# Side-chain changes in a minibinder against cytochrome c551 peroxidase

The target was a bacterial cytochrome c551 peroxidase, a heme enzyme that reduces hydrogen peroxide. Its binding site combined loops rich in aromatic residues with neighboring helices, including one at the N-terminus.

Target sequence: MIKRCLLAALVLGGCVQSGTSTSDPVRTSASWSWELPFYFPAPKVPADNPMSEAKFQLGRSLFYDARLSGNGQQSCSSCHDQSKAFTDGRAVSLGSTGESTPRNAQGLANVAWHSTYTWANPALATLERQMEVPLFAEHPVEMGITDQNKATILARFQSDTALVQRFAEVFPGEPIGFPQIIKAIATFQRGLISASSKYDQYLQGKATLTSAELRGKDLFFGEQAECFHCHGSFNFNDQVRHAGSNTAETLFHNTGLYNIDGKGGFPEPNRGLFELSGVPADMGMFRAPSLRNVQLTGPYMHDGSIGTLEEVLDFYAAGGREIKTGPNAGDGRLNPFKSDLIVRIQLNEQDKANIVAFLKTLTDEKFINDQRFADPRRSK

Starting binder, a three-helix protein of 68 residues: MTQKEFLAILSVAMQLAEFLRENNGKASEEEIDNFLRYAIREYRKRRRVEASDDELLELVYEYLEERA

This is the structural model for those sequences.
Amino acid sequence: MIKRCLLAALVLGGCVQSGTSTSDPVRTSASWSWELPFYFPAPKVPADNPMSEAKFQLGRSLFYDARLSGNGQQSCSSCHDQSKAFTDGRAVSLGSTGESTPRNAQGLANVAWHSTYTWANPALATLERQMEVPLFAEHPVEMGITDQNKATILARFQSDTALVQRFAEVFPGEPIGFPQIIKAIATFQRGLISASSKYDQYLQGKATLTSAELRGKDLFFGEQAECFHCHGSFNFNDQVRHAGSNTAETLFHNTGLYNIDGKGGFPEPNRGLFELSGVPADMGMFRAPSLRNVQLTGPYMHDGSIGTLEEVLDFYAAGGREIKTGPNAGDGRLNPFKSDLIVRIQLNEQDKANIVAFLKTLTDEKFINDQRFADPRRSK
Amino acid sequence: MTQKEFLAILSVAMQLAEFLRENNGKASEEEIDNFLRYAIREYRKRRRVEASDDELLELVYEYLEERA
């Protein structure tokens, strides 16, 4: 019944009108459109914050604007560098007061599809809600916006006449407030689409993979390495927002990174879902991040404690990590809450090299160089 | 639709992209249907999904129509 429309849909859906139109910095302002390969589902956008080009460009300006911090010297881009796929290349980031953040800064590629937006908080289910954390949190302080300085910070934007006009166009009849700032920045982040990696080009018939890359692909999706269980979607993760999604269905995993006390313990403040639930079985449970651009987003894990992709594969092949000395000593391979999918497996050195070669095909050179996502002041 | 069903659909869609690449986009409706049934069967061998092969196939076709 439905099958009669499929062939026409795939033939037409396989090509957008000219790739040169999609790469042109001049875009129509009439409406927003998603130009995605068919294996990318349509993103779900909150009804109260629809996408538009004007809002995207306003959000882009605000994302790079250091006036959005208490000290006036940090922006969202301080922790999310485009050349590093919107990470910062550190194990953890520095906030506006010099305090370290508790977890690794995650990349922003394809965040429009995430079910949750931090390492271990299922309540942060939209970009707008997640963004309140870096802006307003006090433990630790990140952007340094407080009840005492909110009005002063907003005044910085309310006195910028060009920016005021842009807010009036995007949010007609609304004040310039943090809700509007947050909505604009969230719109920019939803527009950060990475769909042009070497692997995407291969799927589209525009590139070929080497034999090492093809073998790595087969190992990644195969039963031998078992990588696909947590990283098996178009975005190479298992938290993908869709019509039936709710927080009760969000997936989190313990990979055996720690086992303090021999009873499954993880070091504070990074005990995973346990920090919110207090449920013993939630110890060390974190979401699986997207592997898109993973070559550029090191160091790895929620705390940045593994430095290279080769070391990440050694960790998984061992079935977890043993730490022999120090306050975090313990054998993570024996963590009682570790996923039963993370077991010791036989991967020879060639297999590991092939998997790393495949992971490098998930690098999107267009994404990290795209002027559409860059600081608008630098593209004068 | 559950998260596990959606992940299955997305995996199958990405495999379909590779199948079409190998056939220069010239696969018949029957060849596409046979491939989708094969991909769903192989996915379910490795992942527990409560939906049947026919239920997943219907969800895959619905997904592809939305993306058309």

All structures and binding outcomes were computed predictions, not measurements. Each design was made from the parent sequence, meaning the best one up to that point, and compared with it.

## 1. A17W

After A17W, the binder was predicted to bind far more loosely. Ala17, in binder helix 1, had rested against target Phe38 and Tyr39, and the mutant could not be placed reliably. The indole was probably too large for a space that suited a methyl group.

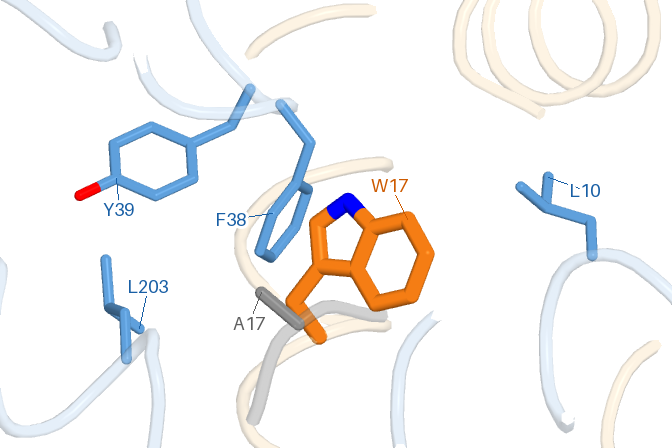
A17W beside target Phe38 and Tyr39, with the old side chain in gray, the new one in orange and target residues in blue. Here and below, any dashes link polar atoms that lie close in one sampled model; the text follows the consensus of the predictions, so the two can differ.

## 2. L16A

When the binder carried L16A, its predicted affinity fell sharply. Leu16 of binder helix 1 had contacted target Phe38, and the alanine variant had no dependable binding mode. Shortening the side chain may have removed necessary hydrophobic cover from that ring.

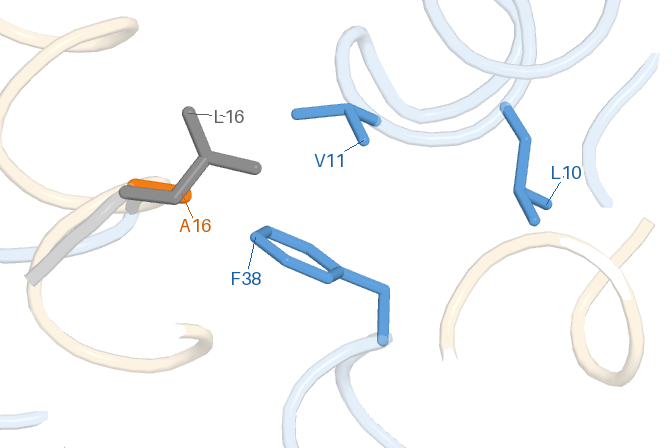
L16A near target Leu10, Val11 and Phe38.

## 3. Q15F

Relative to the parent sequence, Q15F raised modeled affinity. Gln15 of binder helix 1 had made no consistent target contact, whereas phenylalanine met target Phe221, suggesting a benefit from aromatic packing. Binder Ser11 also gained a hydrogen bond to the backbone of target Ser233, although binder Arg46 and Tyr63 lost interactions with target Phe228 and Tyr39, respectively. Q15F was carried forward.

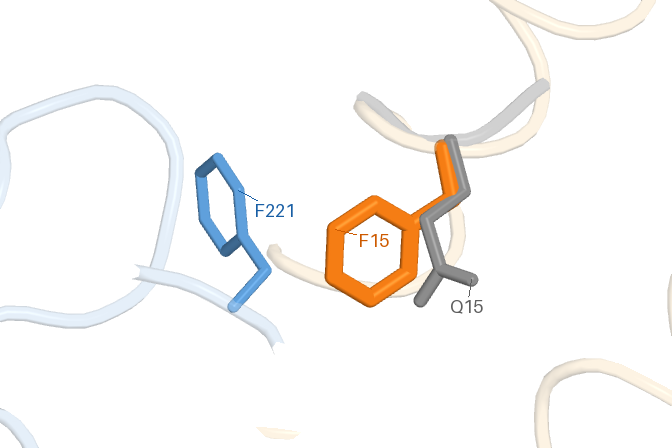
Q15F beside target Phe221.

## 4. R67Q

R67Q was tried, and binding held steady in the model. Arg67, in binder helix 3, had hydrogen-bonded to the backbone of target Leu36, Pro37 and Phe40. Glutamine bonded to the backbone of target Phe38 and Phe40 and lay against Phe38, so a neutral donor appeared sufficient. The parent sequence was retained.

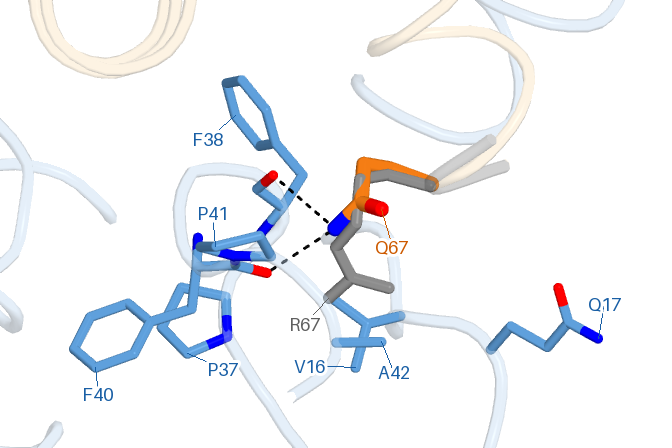
R67Q alongside target Pro37, Phe38, Phe40 and Pro41.

## 5. E29D

After E29D, the binder was expected to bind much as before. Glu29 of binder helix 2 had leaned on target Leu7, while the shorter aspartate only grazed target Arg4 and Leu7. The original contact probably contributed little, and the mutation was not adopted.

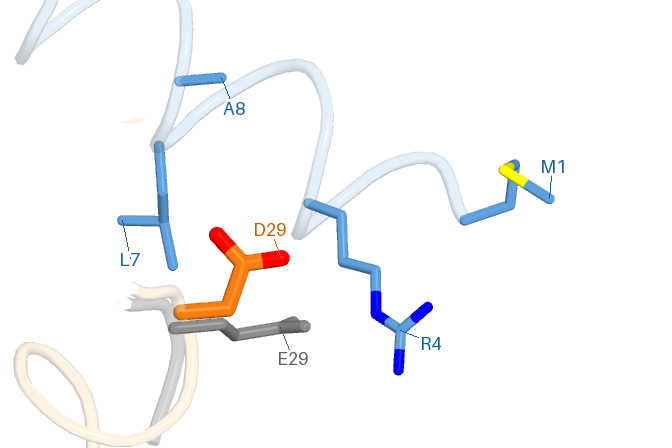
E29D near target Arg4 and Leu7.

## 6. F6R+E18V+R21L

With F6R+E18V+R21L in the binder, predicted affinity dropped steeply. In binder helix 1, Phe6 had contacted target Pro41, Val240 and His242. Binder Glu18 had formed a salt bridge with target Lys217 and a hydrogen bond with target Tyr202, and binder Arg21 had bonded to the backbone of target Tyr202 and Ala207. The variant yielded no reliable complex. Lost polar bonds or a new charge on a largely nonpolar patch could explain this, but no mutation was isolated.

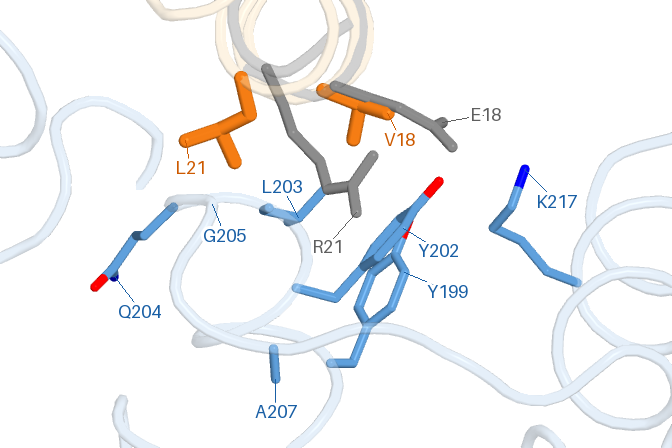
R21L and E18V, laid onto the parent's pose, near target Tyr202, Leu203, Ala207 and Lys217.

## 7. L10F+R21A+R67Q

With the parent sequence as the baseline, L10F+R21A+R67Q increased computed affinity. In binder helix 1, Phe10 kept the leucine's contacts with target Pro41 and Phe234, gave up Ser233 and reached Val240 and His242. Binder Phe6 shifted from target Pro41 and Val240 toward Ser245. Binder Ala21 lost the arginine's hydrogen bonds but still touched target Leu203, while binder Glu22 gained a hydrogen bond to target Tyr202. Binder Gln67 behaved as in design 4.

Because R67Q alone had been neutral, the gain probably involved L10F, R21A or the combination. Fuller packing by the new ring was a plausible but unproven cause. All three mutations joined Q15F in the parent sequence.

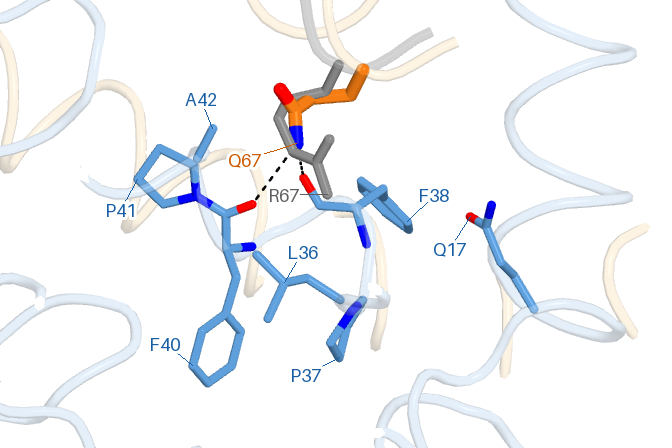
R67Q beside target Leu36, Pro37, Phe38 and Phe40.

## 8. M14Y

After M14Y, modeled binding was much weaker. Met14 of binder helix 1 had sat among target Tyr39, Leu203, Phe221, Ser233 and Phe236. Tyrosine added target Tyr199 and Phe234 but lost Phe221. Binder Ala13 also parted from target Tyr39, and binder Glu18 lost its hydrogen bond to target Tyr202. The rigid, hydroxyl-bearing ring probably fitted this pocket less well than flexible methionine and disturbed its neighbors.

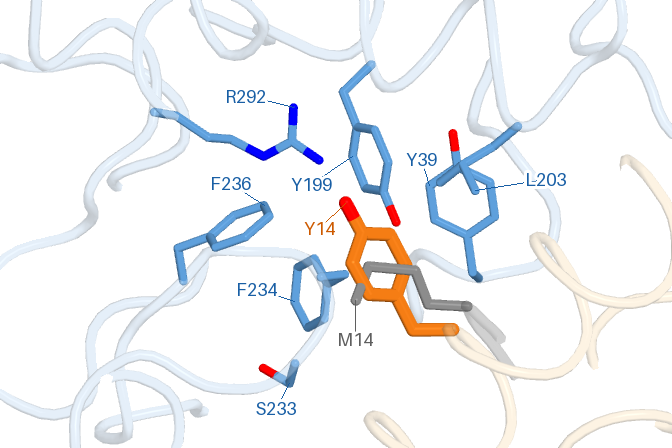
M14Y among target Tyr39, Tyr199, Leu203, Phe234 and Phe236.

## 9. A17K

When the binder carried A17K, its expected affinity fell greatly. The close fit of binder Ala17 against target Phe38 and Tyr39 gave way to an uncertain placement of the binder. Together with A17W, this suggested that the position had little room for a large side chain, whether aromatic or charged.

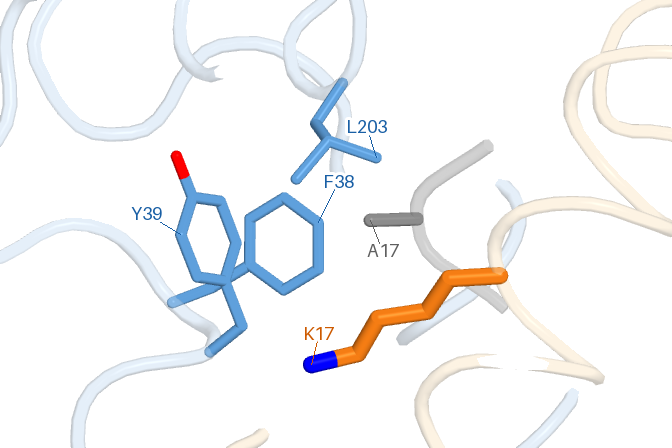
A17K beside target Phe38, Tyr39 and Leu203.

## 10. L7V

Compared with the parent sequence, L7V left predicted affinity near baseline. Leu7 of binder helix 1 had contacted target Asp238 and Val240, and valine contacted target Gly232 and Asp238. The smaller aliphatic residue apparently traded one contact for a comparable one, and it was not kept.

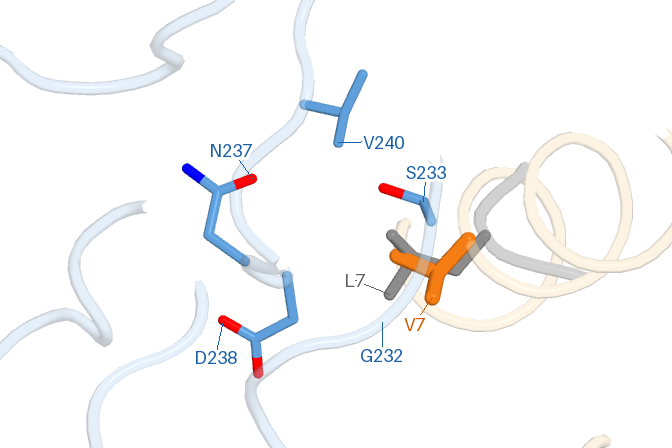
L7V near target Gly232, Asp238 and Val240.

## 11. A27T+I32W+Q67D

A27T+I32W+Q67D was tried, and binding dropped severely in the model. Ala27, in a binder loop, had lacked a stable target contact, Ile32 of binder helix 2 had touched target Leu7, and binder Gln67 had bonded to the backbone of target Phe38 and Phe40. No trustworthy arrangement emerged for the variant. Aspartate's inability to donate hydrogen bonds to backbone carbonyls, or crowding by tryptophan, may have been responsible, but the effects could not be separated.

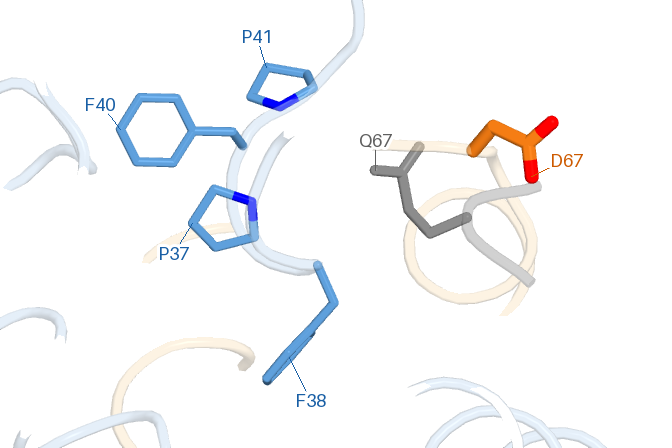
Q67D alongside target Pro37, Phe38, Phe40 and Pro41.

## 12. F6E+I9V+R47Y

After F6E+I9V+R47Y, the binder was predicted to bind about as tightly as before. Binder Phe6 had touched target His242 and Ser245, whereas glutamate stayed against His242 and hydrogen-bonded to it. Position 9 of binder helix 1 made no lasting contact with either side chain. In a binder loop, Tyr47 preserved the arginine's interactions with target Phe228 but not His229. Binder Gln3 also lost hydrogen bonds to target Val240 and Glu249. These losses were apparently minor or offset, and the parent sequence stood.

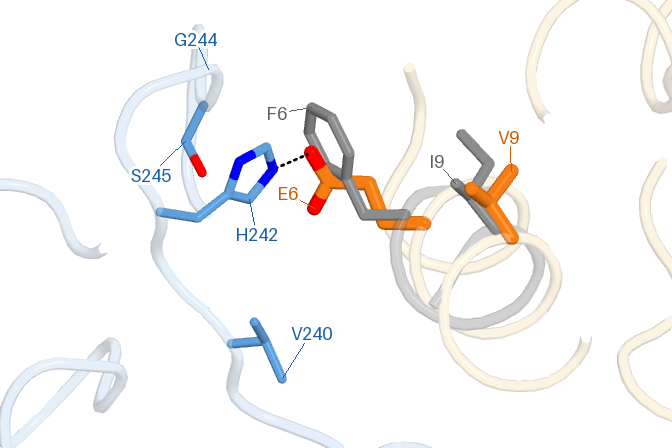
F6E and I9V with target Val240, His242, Gly244 and Ser245.

## 13. R46Q

With R46Q in the binder, computed affinity held steady. Arg46 of binder helix 2 had lain against target Gly222 and Glu223, and glutamine retained only the Glu223 contact. Positive charge seemed unnecessary despite the acidic neighbor. The mutation was not carried forward.

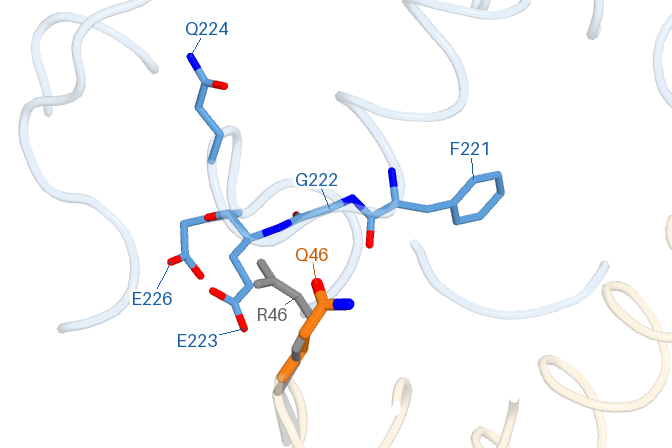
R46Q near target Gly222 and Glu223.

## 14. L20Q

Against the parent sequence, L20Q kept modeled affinity about level. Leu20 of binder helix 1 had only brushed target Phe38, and glutamine contacted target Val11 instead. Binder Ala17 gained contact with target Leu203, while binder Glu22 lost its bond to target Tyr202. The position was probably peripheral enough to accept a polar residue, and the parent sequence was unchanged.

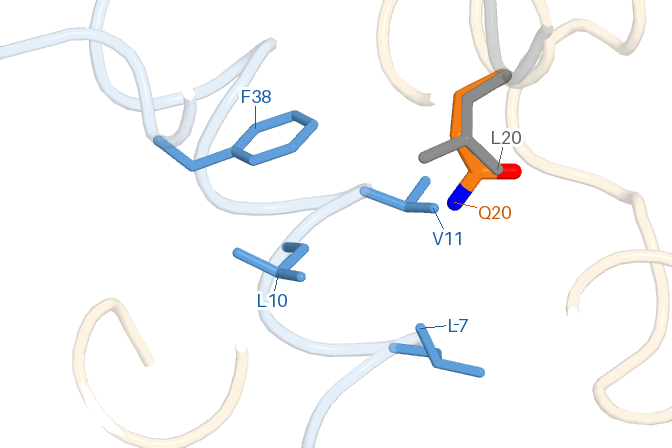
L20Q near target Val11 and Phe38.

## 15. E29D

E29D was tried again on the updated parent sequence, and predicted binding stayed about the same. Binder Glu29 had touched target Arg4 and Leu7, whereas aspartate left Leu7 and formed a salt bridge with Arg4. The ion pair may merely have offset the lost packing, and the mutation was not adopted.

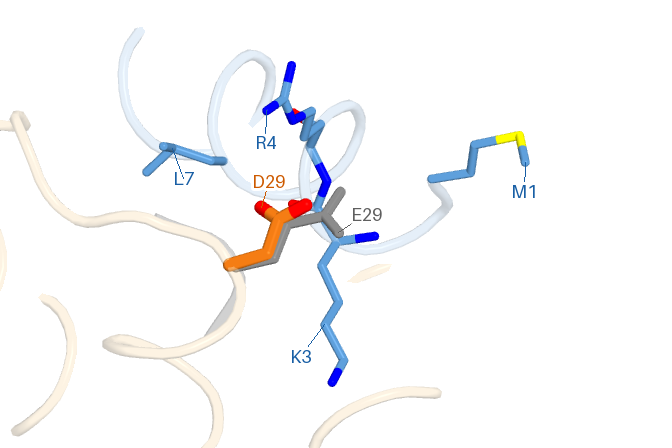
E29D with target Met1, Lys3, Arg4 and Leu7.

## The best design and what the predictions favored

Design 7 was the best overall. It carried L10F+Q15F+R21A+R67Q, had a confidently modeled interface and was predicted to bind more tightly than the starting binder.

Final sequence: MTQKEFLAIFSVAMFLAEFLAENNGKASEEEIDNFLRYAIREYRKRRRVEASDDELLELVYEYLEEQA

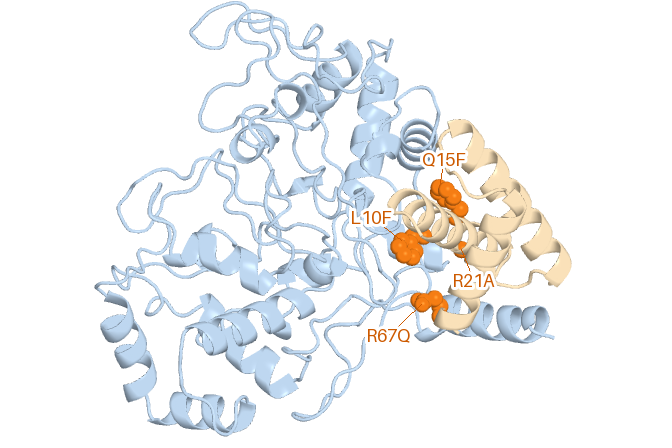
The whole final complex, with the target in pale blue, the binder in pale orange and side chains differing from the start as orange spheres.

The predictions favored an interface carried by binder helix 1, with hydrophobic side chains sized to the target's aromatic surface. Binder Phe15, against target Phe221 and ultimately Phe228, gave the only gain traced to a single mutation, while binder Phe10 belonged to a favorable combination. The models also preferred flexible methionine at binder position 14, leucine at 16 against target Phe38, and small alanine at 17 against target Phe38 and Tyr39.

Around this core, the favored designs kept a hydrogen-bond donor at binder position 67 and paired binder Glu18 with target Tyr202 and Lys217, although neither requirement was isolated. Binder positions 7, 20, 29 and 46 tolerated the substitutions tried, without predicted gain. The predictions argued against enlarging binder Ala17, trimming Leu16 to alanine or replacing Met14 with tyrosine, and against the combinations F6R+E18V+R21L and A27T+I32W+Q67D.